# A minibinder for the sheet of an Amycolatopsis DUF1883 protein

The binder covered a valine-rich surface of β-strands, bordered by arginines and aspartates, on the DUF1883 domain-containing protein from Amycolatopsis.

Target sequence: MGIMVRWEPVVVDLGWLPRAATVRVRLDAVVNVRLLNAENVGPYRRRSAYRMVGGVATQRQLDIRVPSDGHWYIAVDTEGLTAGNFRVDVTVVS

Starting minibinder, 63 residues: MFIYRVKGESKDGEKYTIYRLTLTELTKAEVVRAMRNSDDEEFKKLVRSLKIKSVEQIKPVEQ

Predicted complex (target, then binder):
């Protein structure tokens, strides 16, 4: 049994954004990327019901279109995810 | 965790904000170079098409 490495959730304040702005997030790990308005940041942190846009970043990049004018946040966490297999190929020529 | 906010503008005047999260601290030049040399061809082409206006290290929202 391996020990899963966990990130502490990170919330990034994006400021005021217009509808249809594109938020592009690039990561070197498989994580959840969640676009939240201000109303949903509290419930998200409390693990209560909340609304979000986004999903699992299975590629190293996720593009999210802002659904409405407002103050927005991006949350990054590993909830419900298992530490992914990181494959490293090492070739030794002898 | 380190967060870099990169703002750029396309030739068509579209504004892009890209956030890059890293486990290690990078210089502004390293952030831009990593983005321009991404192994994601679509992203690489996008970044190379932008006039980069700013690169800022920002702090996460405190709990």
């Amino acid at each position: 049994m391996g020990i899963m490495v966990r990130w502490e959730p990170v919330v990034v304040d994006l400021g005021w954004l217009p509808r249809a702005a594109t938020v592009r997030v690039r990561l070197d790990a498989v994580v959840n990327v969640r676009l939240l308005n201000a109303e949903n940041v509290g419930p998200y942190r409390r693990r209560s019901a909340y609304r979000m846009v986004g999903g699992v970043a299975t590629q190293r990049q996720l593009d999210i279109r802002v659904p409405s004018d407002g103050h927005w946040y991006i949350a990054v966490d590993t909830e419900g995810l298992t530490a992914g297999n990181f494959r490293v190929d090492v070739t030794v020529v002898s | 965790m380190f967060i870099y906010r990169v703002k750029g503008e396309s030739k068509d005047g579209e504004k892009y904000t890209i956030y890059r999260l890293t486990l290690t601290e990078l210089t502004k030049a390293e952030v831009v170079r990593a983005m321009r040399n991404s192994d994601d061809e679509e992203f690489k082409k996008l970044v190379r098409s932008l006039k980069i206006k700013s690169v800022e290290q920002i702090k996460p929202v405190e709990q």

At the start, binder M1, I3, Y19 and L21 lay against a hydrophobic patch formed by target W7, V10, V12, L14 and V76. Binder F43 rested on target R26, binder D39 paired with target R60, and the binder's tail ran past target V11 to R45. Below, target residues are always introduced as such; all others are the binder's.

All structures and effects on binding are a model's presumably reasonable guesses, not measurements. Each design was made from the best one so far, the incumbent.

## The second strand and nearby loops

The R20D/P60M design seemingly had lower predicted affinity than the starting binder. R20, on the second strand, had no steady partner, and P60, in the tail, only grazed target V10 and V11. The model could not place the mutant reliably, and the old contacts did not explain why.

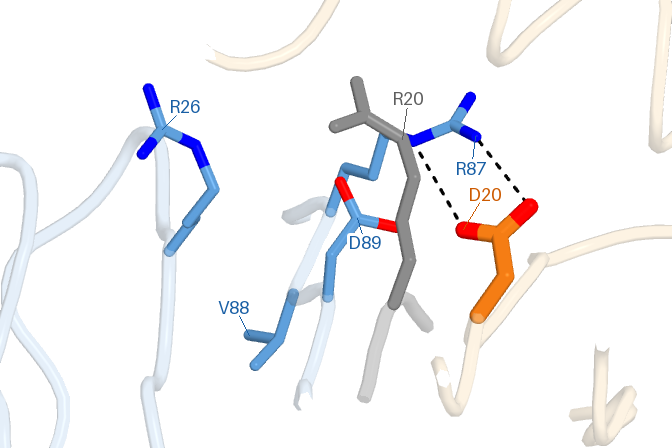
R20D near target R26, R87, V88 and D89, with the old side chain gray, the new one orange and target residues blue. Here and below, any dashes link polar atoms that lie close in one sampled model; the discussion ignores those that don't recur across predictions.

With I18E/S38Y included, the binder was predicted to underperform the incumbent. Neither strand residue I18 nor loop residue S38 had touched the target consistently, yet the mutant's placement was uncertain. Glutamate suits a strand less well than isoleucine does, which may have contributed.

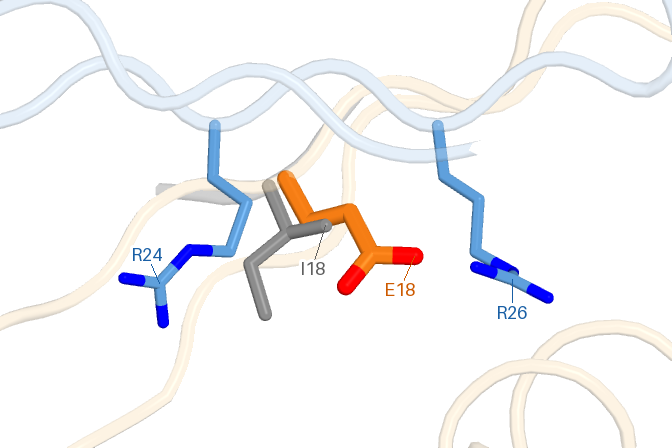
I18E laid onto the earlier design's pose, with target R24 and R26.

Given Y16Q, the model expected essentially unaltered binding. The second-strand tyrosine had no stable contact, and glutamine merely brushed target T91, V92 and V93. L21 gained packing against target V88, but the starting binder remained the incumbent.

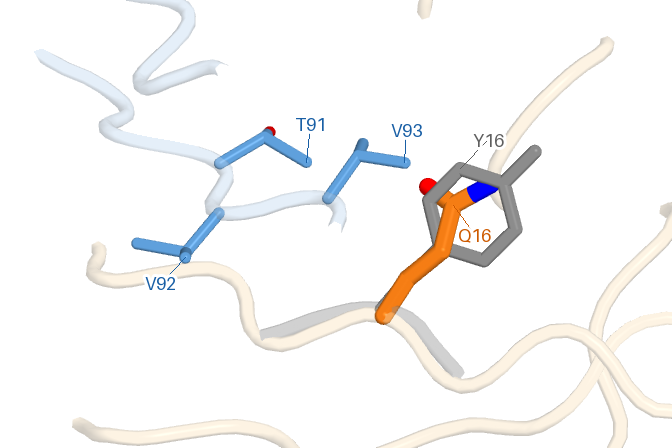
Y16Q beside target T91, V92 and V93, with the old binder laid onto the new pose.

## The second helix and the hydrophobic patch

For D39E/F43I, predicted affinity appeared higher than the incumbent's, and both mutations were carried forward. Lengthening the loop residue at 39 cost its salt bridge with target R60. On the second helix, isoleucine kept phenylalanine's packing against target R26 and also reached target D89. Neighboring E42 settled against target R26, while Q63 lost its packing with target R45. This design alone could not separate the two mutations.

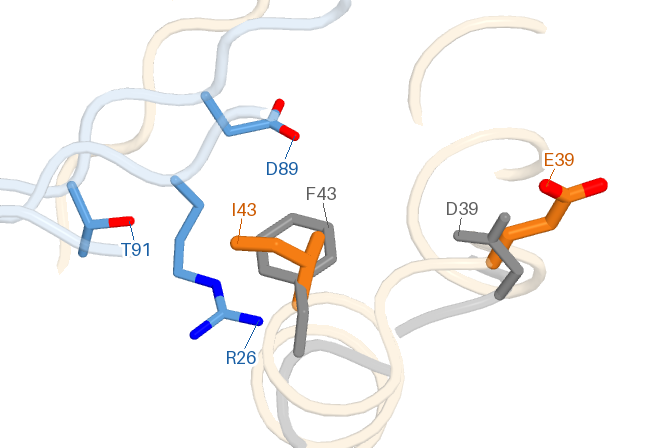
F43I and D39E with target R26, D89 and T91, the old binder laid onto the new pose.

With L21M/D40Y in place, the binder was expected to fall far short of the incumbent. L21 had packed against target V88 and shared a backbone hydrogen bond with it, while loop residue D40 had formed a salt bridge with target R26. No dependable complex emerged. Tyrosine's lack of charge or methionine's greater flexibility could have been responsible.

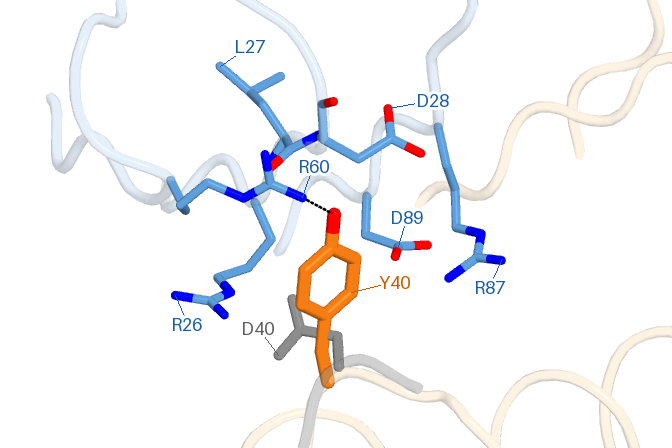
D40Y among target R26, D28, R60, R87 and D89.

Given the reversion I43F, the model expected diminished binding. Phenylalanine still met target R26 and D89, and L21 gained contact with target V12, but E42 no longer packed against target R26. This isolated a benefit of isoleucine, whose compact side chain perhaps left more room around the arginine.

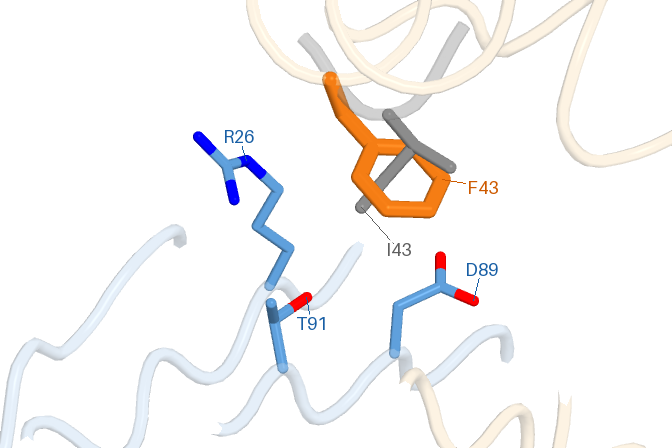
I43F beside target R26, D89 and T91.

The I3Y/Y19K design's computed affinity seemed far lower than the incumbent's. I3, on the first strand, had covered target V10 and V12. Y19 had covered target V12, L14 and V90, bonding to the last through its backbone. The mutant had no convincing bound position, plausibly because tyrosine crowded this nonpolar patch, lysine brought a charge into it, or both.

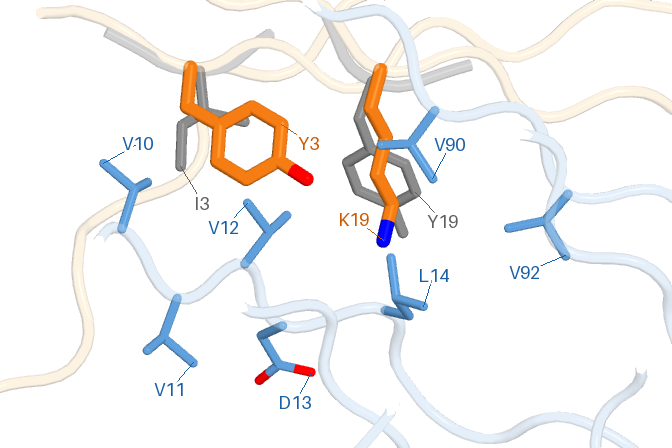
Y19K and I3Y laid onto the earlier design's pose, with target V10, V12, L14 and V90.

## The target's arginines

Carrying E42M/E62R, the binder was predicted to track the incumbent closely. Methionine lay against target R26 as glutamate had, suggesting that this helix contact did not require a negative charge. In the tail, R62 made a backbone hydrogen bond to target R45, which E62 had only skimmed. Y19 lost its packing with target V90. Neither mutation was kept.

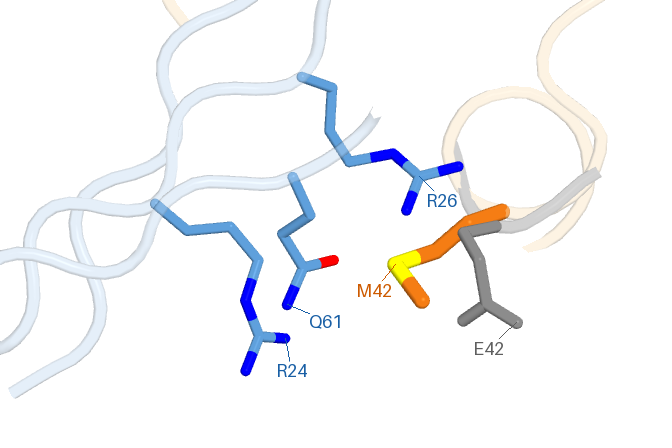
E42M near target R24, R26 and Q61.

Given E62N, the model expected much the same binding, and the incumbent stayed. Asparagine turned glutamate's glancing contact with target R45 into packing and a backbone hydrogen bond. Acidic, basic and neutral residues had now fared similarly here, so the side chain probably mattered little.

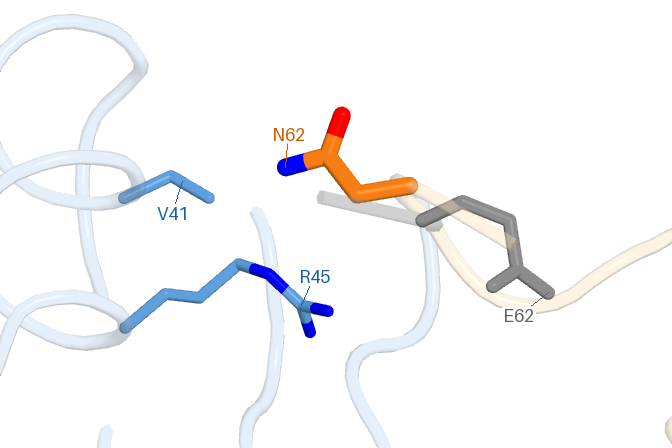
E62N beside target V41 and R45.

The R20V/I43M design seemingly had much lower predicted affinity than the incumbent. R20 had lain along target R87, despite their like charges, and formed a salt bridge with target D89, while I43 had rested on target R26 and D89. The mutant could not be placed with confidence. Valine could not supply that salt bridge, but methionine's different shape may also have hurt.

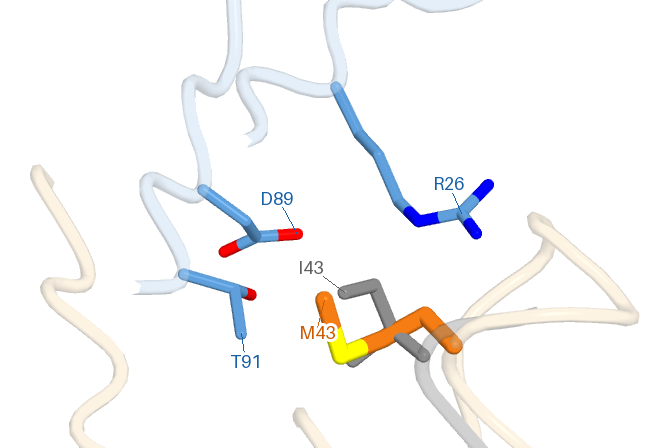
I43M with target R26, D89 and T91.

## The loop after the second strand and the adjoining surface

With L23E/T24S included, the binder was predicted to outbind the incumbent, and the design replaced it. Glutamate only grazed target N85, as leucine had, and neither residue at 24 held a steady contact. Nearby L21 gained packing against target V10 and V12. The loop's own contacts did not explain the gain, though it may have let the strand sit better.

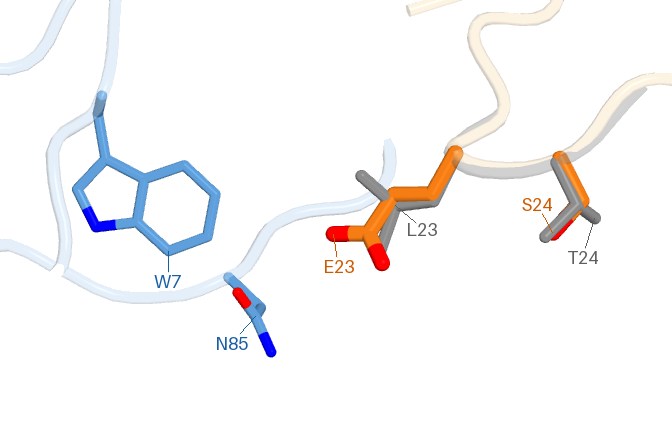
L23E and T24S near target W7 and N85.

Given R20Y/L21K, the model expected greatly diminished binding and found no reliable arrangement of the pair. R20 had paired with target D89, and L21 had nestled among target V10, V12 and V88. Burying lysine among valines was probably costly, although removing the salt bridge could have shared the blame.

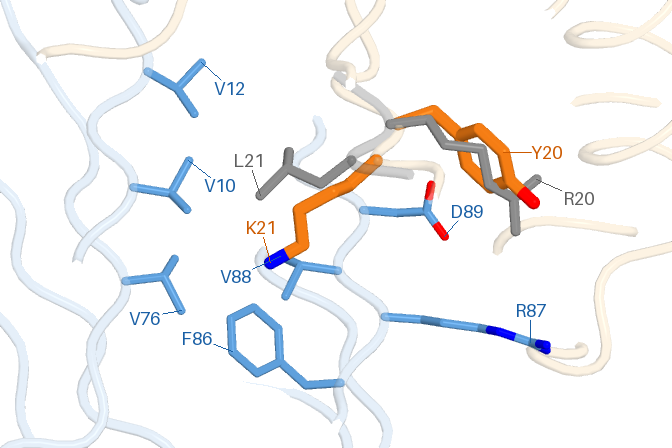
L21K and R20Y laid onto the earlier design's pose, with target V10, V12, V88 and D89.

When I43F was tried on this newer incumbent, its computed affinity again appeared lower. Both side chains reached target R26 and D89, but with phenylalanine, E42 once more lost its packing against target R26. The preference for isoleucine thus held in both backgrounds.

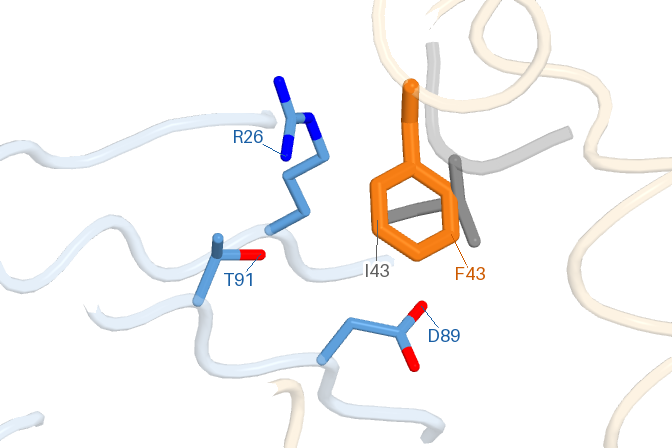
I43F alongside target R26, D89 and T91.

With E23F included, the binder was predicted to outbind the incumbent by a wide margin, and the mutation was kept. Where glutamate had scarcely reached target N85, phenylalanine packed against target N85 and F86, an aromatic partner that presumably suited its ring. Along the second strand, K15 gained a backbone hydrogen bond with target S94, Y16 met target T91, and L21 exchanged target V10 for V76. Anchoring the loop may have seated the whole strand.

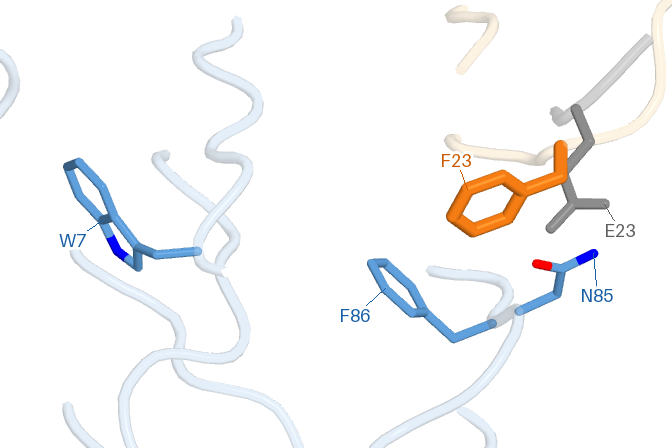
E23F with target W7, N85 and F86.

Given R20Y/F23D, the model expected weaker binding than for this new incumbent. Tyrosine only brushed target R87 and D89, where arginine had packed and formed a salt bridge, and aspartate lost the ring's hold on target N85 and F86. M1 and I3 lost some packing, the bond from K15 to target S94 disappeared, and D40 approached the like-charged target D89. New hydrogen bonds from R5 and Y19 to the backbone of target D13 and L14 apparently did not compensate.

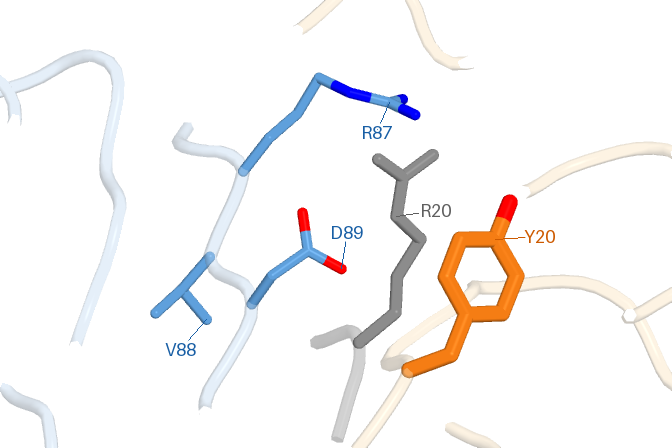
R20Y beside target R87, V88 and D89.

## The paired strands and their flanks

The Y19G design's predicted affinity seemed far below the incumbent's, with no trustworthy bound structure. Glycine removed the ring that had covered target V12, L14 and V90. Its flexibility may also have loosened the backbone pairing with target V90.

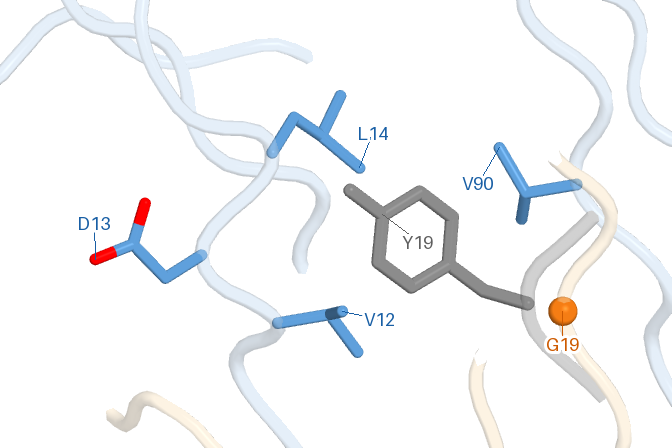
Y19G laid onto the earlier design's pose, with target V12, L14 and V90.

Carrying F23G/P60I, the binder was expected to trail the incumbent badly. Isoleucine rested on target V10 just as proline had, whereas glycine gave up target N85 and F86. Although R20 gained packing with target D89, the strand's far end lost contacts: E14 with target V93, K15 with target S94 and Y16 with target T91. The missing ring was the likelier cause.

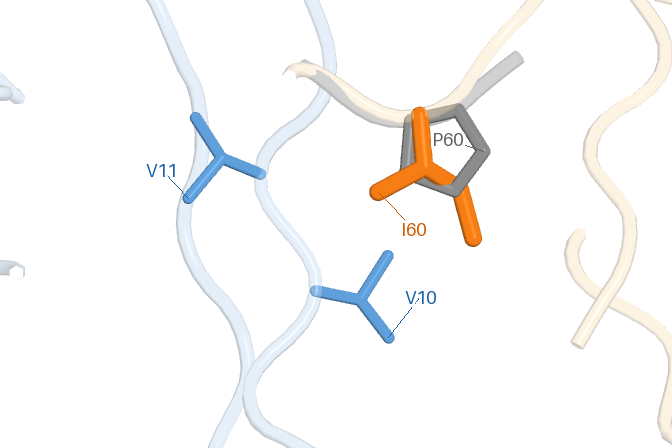
P60I next to target V10 and V11.

Given Y19H, the model expected roughly unchanged binding, and tyrosine was retained. Histidine kept the packing with target V12 and the backbone bond with target V90, but no longer packed against target L14 or V90. Elsewhere, R5 bonded to the backbone of target D13, and R20 packed against target D89. Set beside the glycine result, this suggested that a smaller ring was enough.

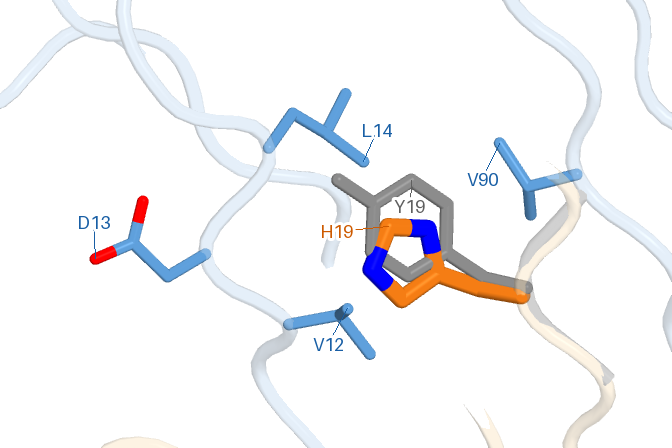
Y19H among target V12, D13, L14 and V90.

For F23D/I43Y, modelled affinity appeared far lower than the incumbent's. Aspartate held on to target N85 but lost target F86, and E14, K15 and Y16 shed the same contacts as with F23G/P60I. Tyrosine kept the packing against target R26 and D89 and added a hydrogen bond to the latter, which R20 also leaned on. These gains apparently could not offset losing the ring at 23, returning one to 43, or both.

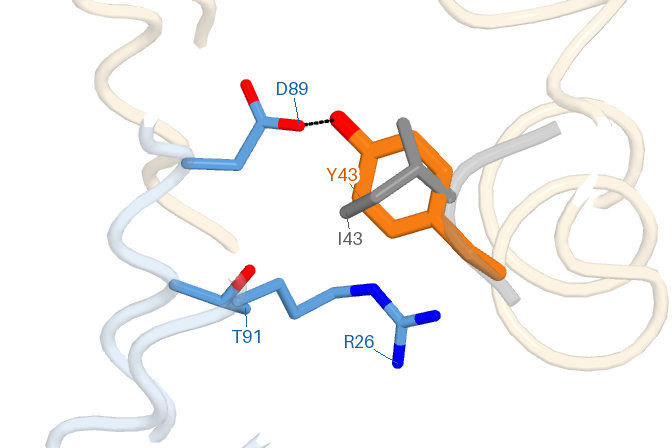
I43Y with target R26, D89 and T91.

## The interface as a whole

The best design carried L23F/T24S/D39E/F43I relative to the start. It was predicted to bind far better than the starting binder, through a confidently modelled interface.

Its sequence: MFIYRVKGESKDGEKYTIYRLTFSELTKAEVVRAMRNSEDEEIKKLVRSLKIKSVEQIKPVEQ

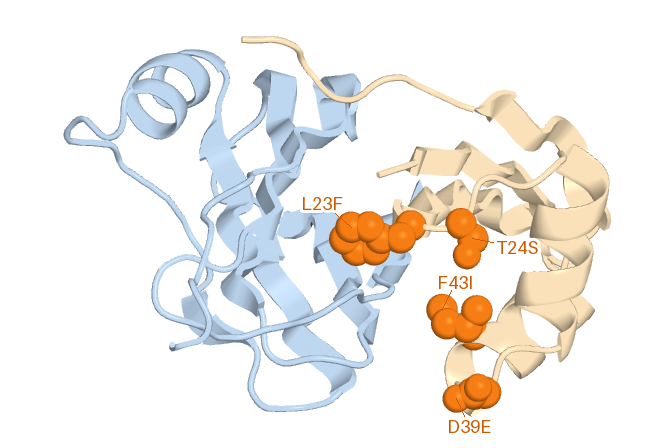
The whole final complex, with the target pale blue, the binder pale orange and side chains that differ from the start as orange spheres.

The predictions favored a binder that extended the target's sheet, with the backbones of K15, T17, Y19 and L21 paired to target S94, V92, V90 and V88, and V61 paired to target V11. Alongside this, I3, Y19 and L21 covered the hydrophobic patch around target V12. Position 19 accepted tyrosine or histidine but not glycine.

The clearest side-chain preferences were phenylalanine at 23, against target N85 and F86, and compact isoleucine rather than an aromatic at 43, against target R26 and D89. Positions 16, 42 and 62 tolerated the substitutions tried.

On the less direct evidence of paired mutations, the predictions also favored keeping R20 and D40 opposite their charged partners, target D89 and R26. They argued against lysine at 19 or 21, over the target's valines, and against glycine or aspartate at 23.